Fitting a minibinder to a conserved domain protein from Paraprevotella xylaniphila

This site asks one small protein to satisfy two kinds of chemistry. Its strands carry aromatic and aliphatic side chains that favor burial, interspersed with polar and charged groups that need partners if they lose contact with water. A 67-residue minibinder must cover the first kind without stranding the second.

Target sequence: MYFCSKKVMLNTFKNYLLINNITIQNEDETTISFKKDDLYYLFVIYKDDPFYFRIMLPNLLQVTDNKDKIIQLVNDINLKFKVAKVFIVDDKNVWISVEQFAYTMDKIDDLFNRIFILYASILEEIKVKIKDL

Starting binder: QEIENTYYNYAEVLEENGSASEETKKFLEEYKAAKTKEEKDAVQDKYVGYFTKLFKRILGVDDDDEQ

Structure prediction before any mutation:
Amino acid sequence: MYFCSKKVMLNTFKNYLLINNITIQNEDETTISFKKDDLYYLFVIYKDDPFYFRIMLPNLLQVTDNKDKIIQLVNDINLKFKVAKVFIVDDKNVWISVEQFAYTMDKIDDLFNRIFILYASILEEIKVKIKDL
Amino acid sequence: QEIENTYYNYAEVLEENGSASEETKKFLEEYKAAKTKEEKDAVQDKYVGYFTKLFKRILGVDDDDEQ
């Protein structure tokens, strides 16, 4: 049953989404695309790293001619919040990635809940700060 | 500026850089033609699978050639 650790992680997160009435938009053997609070998220696993997953929010903001201010915002968020990475892709778009190692499924729904509480806090901080740009 | 996580923002970067595939260009055409938020969301929902594949490449997820 060890070949199922990737399948177990995906199925566990899929069930978490279903129980919480979160819309699943697409899935394959490594990803679940889902829509939560009008935002387009990805859940990602890697075949070579069966205990690691990412919950990602791509293309959150577009970088414009205020790049230096966006870089400062990104740095401030990375400094303030645990376990989240905020970064710029292709010099144009801001992404968030919350990344975890989970070596057991015990209480993993609580871990998922905590991740979305973290996302809510990060998004609120960004929302407030982008008004100054 | 508002939080807007749309494929449109990423697709525009691809077109601007000359990297837009025919599927990206088709998405842009449909998205720009949509008039309401509901119509724009429907266009995005239609292309989730395509953009997920693009994002997997950026994220270093193994690209199996096939199945």

Every structure and outcome here comes from a prediction model rather than a measurement, and real binding may differ. Substitutions are always in the binder, and each mutant is compared with the template, the best design so far.

Q: Binder Y7, in helix 1, rests against target Y40, while D41, in helix 3, forms a salt bridge with target K35. What do Y7R and D41E do?

A: Computed binding drops steeply, and the model finds no reliable placement for the mutant. Glutamate keeps the charge at 41, so losing the aromatic contact at 7 is the more tempting explanation, though the longer acid could also fit poorly.

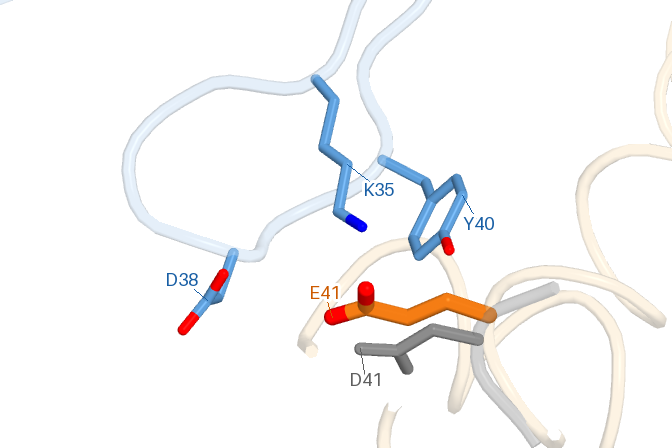
D41E is overlaid on the template's pose near target K35, D38 and Y40, with the old side chain gray, the new one orange and target residues blue. Dashes in these pictures mark polar contacts in a single prediction; the text counts only contacts that most of the models share.

Q: In helix 3, binder V48 lies against target Q25 and Y40, and G49 grazes target N26. How does V48A with G49T compare?

A: It is predicted to bind worse. T49 hydrogen-bonds to N26, but A48 no longer reaches Y40, and binder T52 loses target L42. The new polar contact apparently does not repay the lost packing.

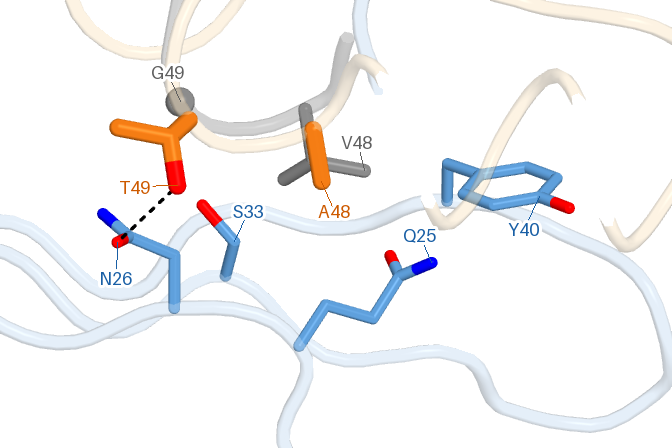
V48A and G49T are shown with target Q25, N26, S33 and Y40.

Q: Binder E12, in helix 1, brushes target Q62. K56, in helix 3, pairs with target D28, hydrogen-bonds to T30 and leans on T31. What follows from reversing both charges with E12K and K56E?

A: The mutant is far less likely to bind, by the model, and has no dependable pose. An acid at 56 would face the acidic D28, so repulsion is plausible, although E12K may contribute.

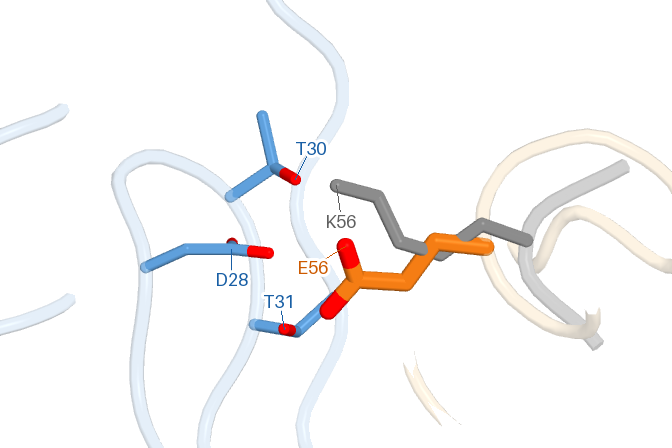
K56E is superimposed on the template's pose beside target D28, T30 and T31.

Q: Binder V13, in helix 1, contacts target K92, and V48 contacts target Q25 and Y40. What is the effect of V13L and V48E?

A: Computed binding goes down. L13 adds contact with target D90, and E48 hydrogen-bonds to target S33 while binder T52 loses that bond. Like alanine, glutamate at 48 gives up Y40, suggesting that valine suits this spot beside the ring.

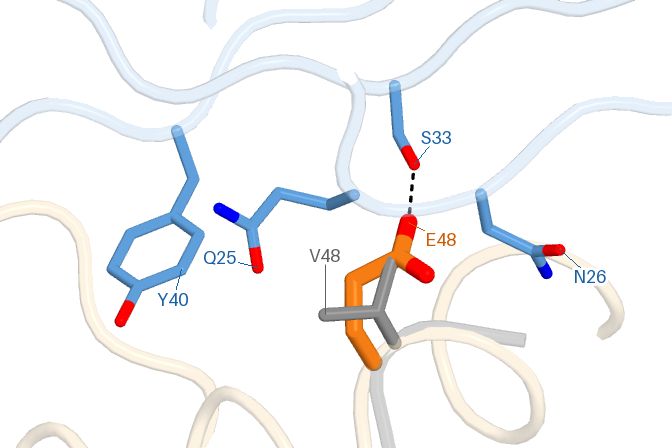
V48E appears among target Q25, N26, S33 and Y40.

Q: Binder Q1, in the opening loop, touches target L61 and hydrogen-bonds to the backbone of Q62. L59, in helix 3, nestles against target M56 and W95, and its backbone bonds to Y46. What about Q1M with L59P?

A: This pair is predicted to bind worse. M1 reaches target I70 and I130 but drops the hydrogen bond. P59 trades all of leucine's partners for target V89, and binder V61 leaves target T30 and Y46. Proline, lacking a backbone NH, probably distorts the helix end.

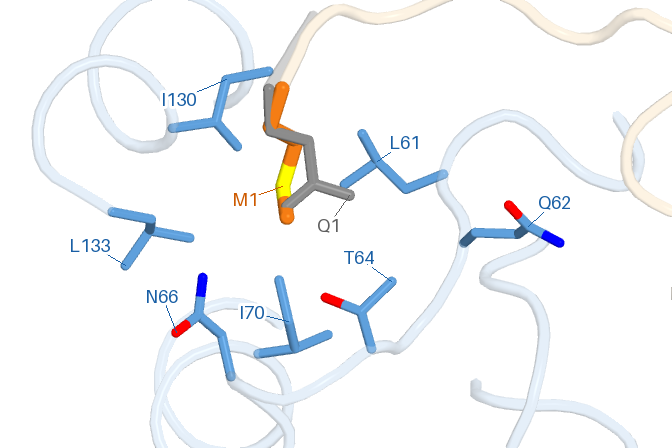
Q1M is shown near target L61, Q62, I70 and I130.

Q: Binder N9, in helix 1, lies against target Q62. D64, in the tail, pairs with target K47 but sits near the like-charged E29. What happens with N9E and D64K?

A: Computed binding is essentially unchanged, so the template stays. E9 still touches Q62, K64 finds no lasting partner, and binder E4 loses its backbone bond to target L60. At 64, an attraction and a repulsion disappear together and may cancel.

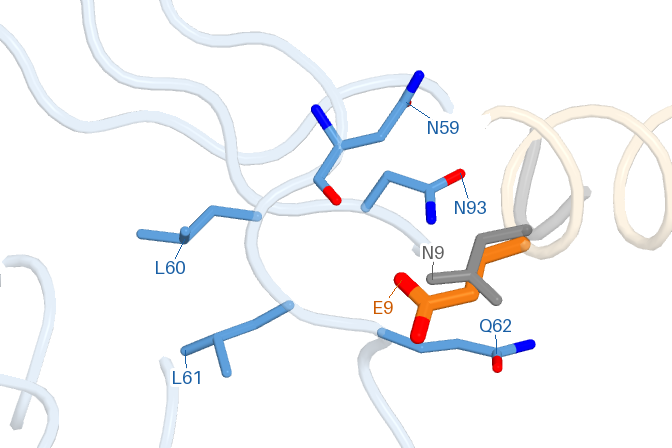
N9E is drawn with target N59, L60, L61, Q62 and N93.

Q: Binder K56 pairs with target D28, and L59 sits against target M56 and W95. How do K56F and L59R fare?

A: Computed binding falls sharply, with no trustworthy pose to inspect. Phenylalanine cannot form the salt bridge, and arginine would bring charge into a greasy patch near target R54. Either could be responsible.

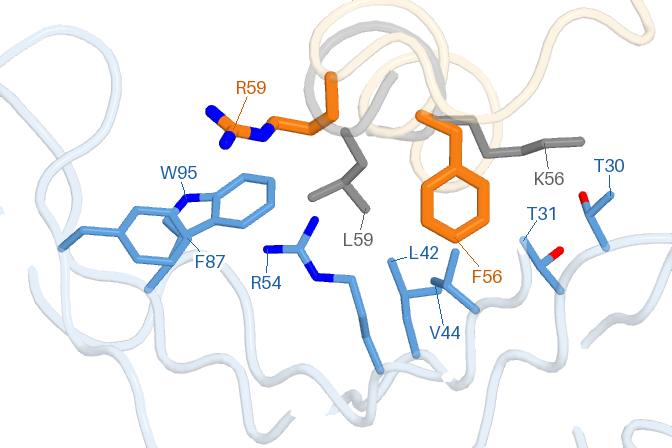
L59R and K56F are overlaid on the template's pose near target T30, T31, R54 and W95.

Q: Binder T6, just before helix 1, skims target N59, while N17, in that helix, has no lasting target partner. What do T6D and N17K bring?

A: The mutant is predicted to bind better and becomes the template, carrying both substitutions forward. K17 forms a salt bridge with target D90 and hydrogen-bonds to its backbone, while D6 only grazes target Y40 and N59. The new charge pair is the likeliest reason, though neither substitution is tested alone.

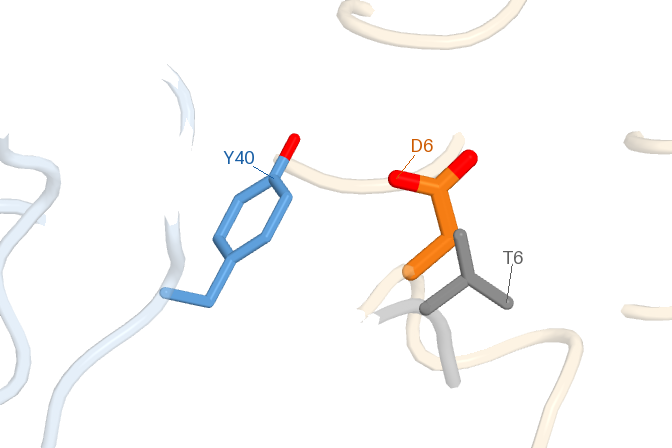
T6D is shown beside target Y40.

Q: In this template, binder Y10, in helix 1, touches target N59 and hydrogen-bonds to D90. L59 still rests on target M56 and W95. What results from Y10W and L59Q?

A: By the model, binding becomes much less likely. W10 contacts target N59, N93 and W95 but loses the D90 bond. Q59 stays against M56 and W95 and bonds to target R54, losing Y46. A polar amide may be costly in this hydrophobic spot, and tryptophan's bulk may disturb helix 1.

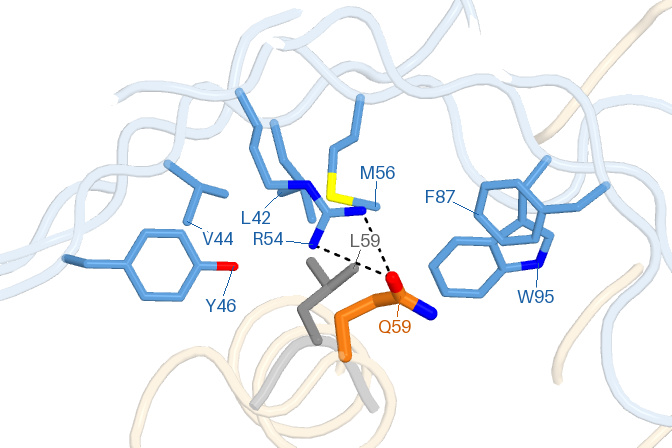
L59Q is surrounded by target Y46, R54, M56 and W95.

Q: Binder E16, in helix 1, forms a salt bridge with target K92, and V61, just past helix 3, lies on target T30 and Y46. Where do E16T and V61A lead?

A: Computed binding goes down. T16 has no steady partner, while A61 keeps Y46 and meets T30 through a backbone hydrogen bond. The lost charge pair and reduced nonpolar surface could both matter.

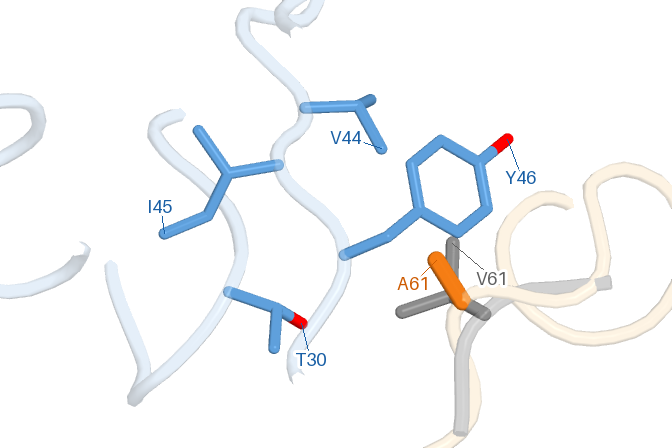
V61A is pictured with target T30, V44, I45 and Y46.

Q: Binder E12 now hydrogen-bonds to target Q62, and T52, in helix 3, to target S33. How does E12T with T52Y perform?

A: It is predicted to bind far worse. T12 keeps the Q62 bond, and Y52 spreads over target N26, E27, T31 and S33, bonding to D28 and the T31 backbone. These added contacts do not explain the drop, but a large ring may sit poorly where threonine fitted.

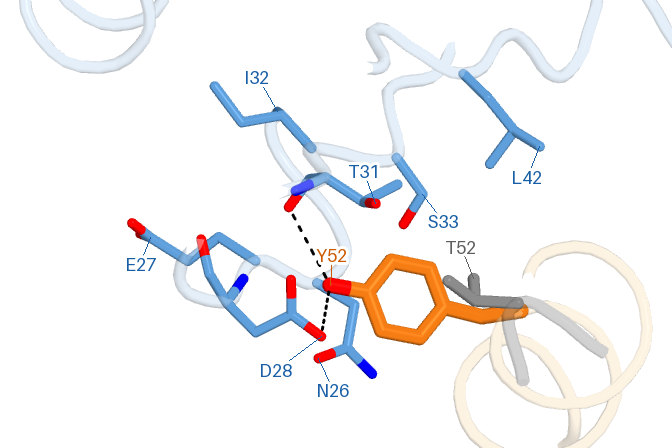
T52Y is shown against target N26, E27, D28, T31 and S33.

Q: Binder Q1 here only brushes target K127 and K131, while K17 pairs with target D90. What do Q1M and K17L change?

A: The mutant is less likely to bind, by the model. M1 settles on target L61 and I130, and L17 touches target K92 but loses both links to D90. This supports a useful role for lysine at 17, though methionine may share the cost.

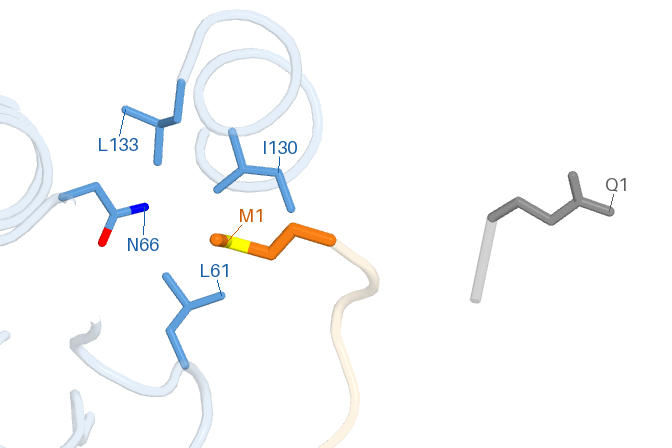
Q1M is shown near target L61, N66, I130 and L133, with the old binder overlaid on the new pose.

Q: Binder N9 hydrogen-bonds to target Q62 and the N59 backbone, while Y10 touches N59 and bonds to target D90. What comes of N9G and Y10F?

A: Computed binding goes up, and both substitutions pass into a new template. G9 and F10 make only glancing contacts, which do not explain the gain. Elsewhere, binder Q1 bonds to target Q62 and N66, and E4 regains its backbone bond to target L60. Trimming these side chains may let the opening loop settle more favorably.

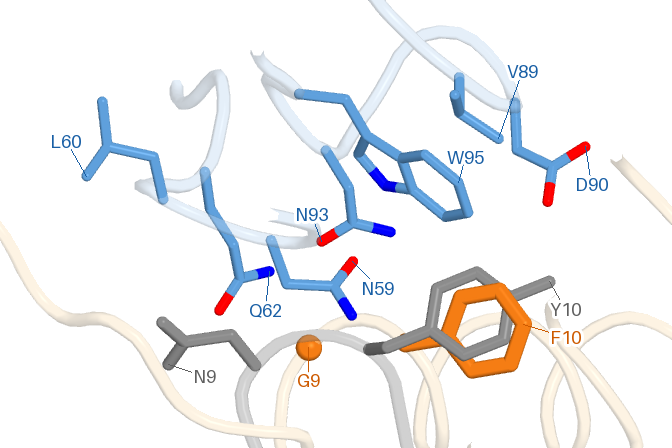
N9G and Y10F are shown with target N59, Q62, D90, N93 and W95.

Q: Binder D6 skims target N59, and V13 rests against target D90 and K92. How do D6S and V13N compare?

A: They are predicted to bind worse. S6 remains peripheral, and N13 keeps K92 and bonds to the D90 backbone, but binder Q1 and E4 lose their hydrogen bonds. With leucine also appearing in a poorer mutant, valine's compact shape may suit position 13.

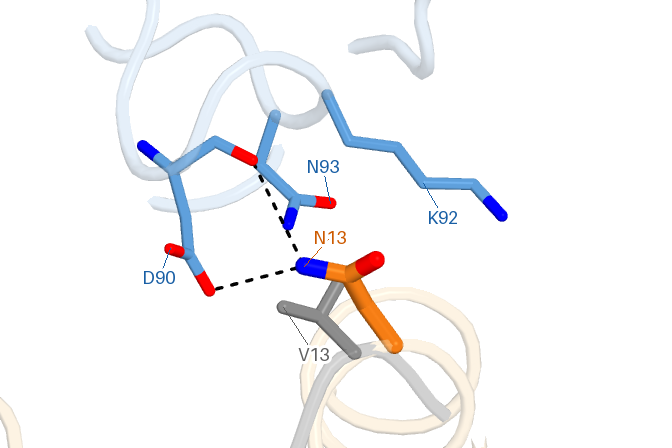
V13N is drawn beside target D90, K92 and N93.

Q: Binder I3, in the opening loop, packs against target L60, I126 and K127, and K56 engages target D28, T30 and T31. What is the outcome of I3L and K56L?

A: Computed binding declines. L3 keeps its neighbors and adds target L123, although binder Q1 and E4 lose their hydrogen bonds. L56 touches target T31 and V44 but forfeits the D28 and T30 bonds, probably a poor exchange on this polar patch.

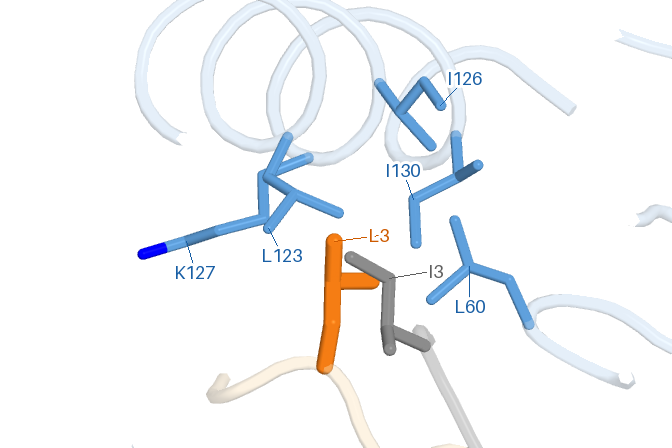
I3L is shown among target L60, L123, I126, K127 and I130.

Q: Binder Q1 hydrogen-bonds to target N66 and the Q62 backbone, and E4 pairs backbone to backbone with target L60. What happens with Q1M and E4N?

A: By the model, binding is less likely. M1 touches only target I130, N4 just grazes target N59 and L60, and binder N5 loses its bonds to both. The loop seems to lose its grip, though the two substitutions cannot be separated.

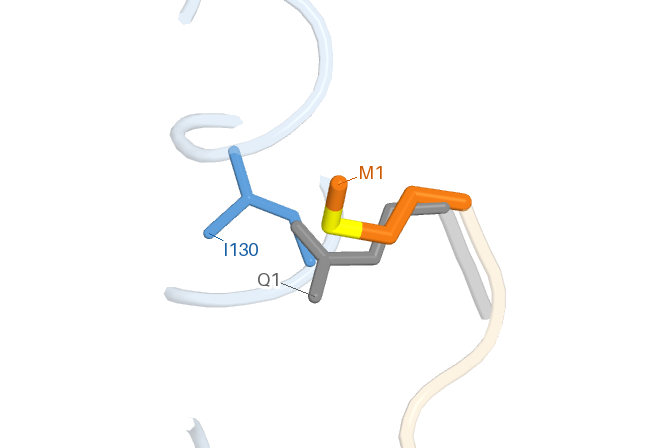
Q1M is shown beside target I130, with the old binder overlaid on the new pose.

The best design carries T6D, N9G, Y10F and N17K, and is predicted to bind far better than the start.

Its sequence: QEIENDYYGFAEVLEEKGSASEETKKFLEEYKAAKTKEEKDAVQDKYVGYFTKLFKRILGVDDDDEQ

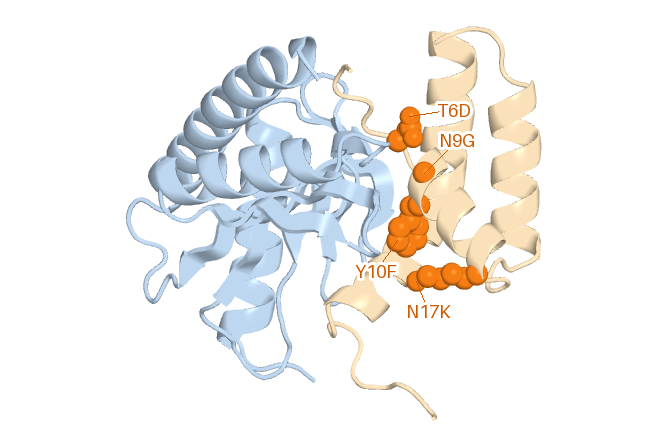
The whole final complex shows the target in pale blue, the binder in pale orange and side chains that differ from the start as orange spheres.

The predictions favor an opening loop held by hydrogen bonds from binder Q1, E4 and N5 around target N59 to Q62, with hydrophobic I3 against target L60 and I126. In helix 1, they favor compact valine at 13, lysine at 17 facing target D90, and glycine with phenylalanine at 9 and 10. In helix 3, they favor valine at 48 against target Y40, small polar threonine at 52 by target S33, and lysine at 56 facing target D28. Binder F55, I58 and L59 supply nonpolar cover for target W95, and V61 covers target Y46.

Since every mutant combines two substitutions, individual preferences remain inferences. The predictions discourage removing either lysine, placing proline or a polar side chain at 59, putting a bulky ring at 52, using methionine at 1, or replacing Y7 and D41 together. Extra contacts alone are a poor guide to computed binding on this target.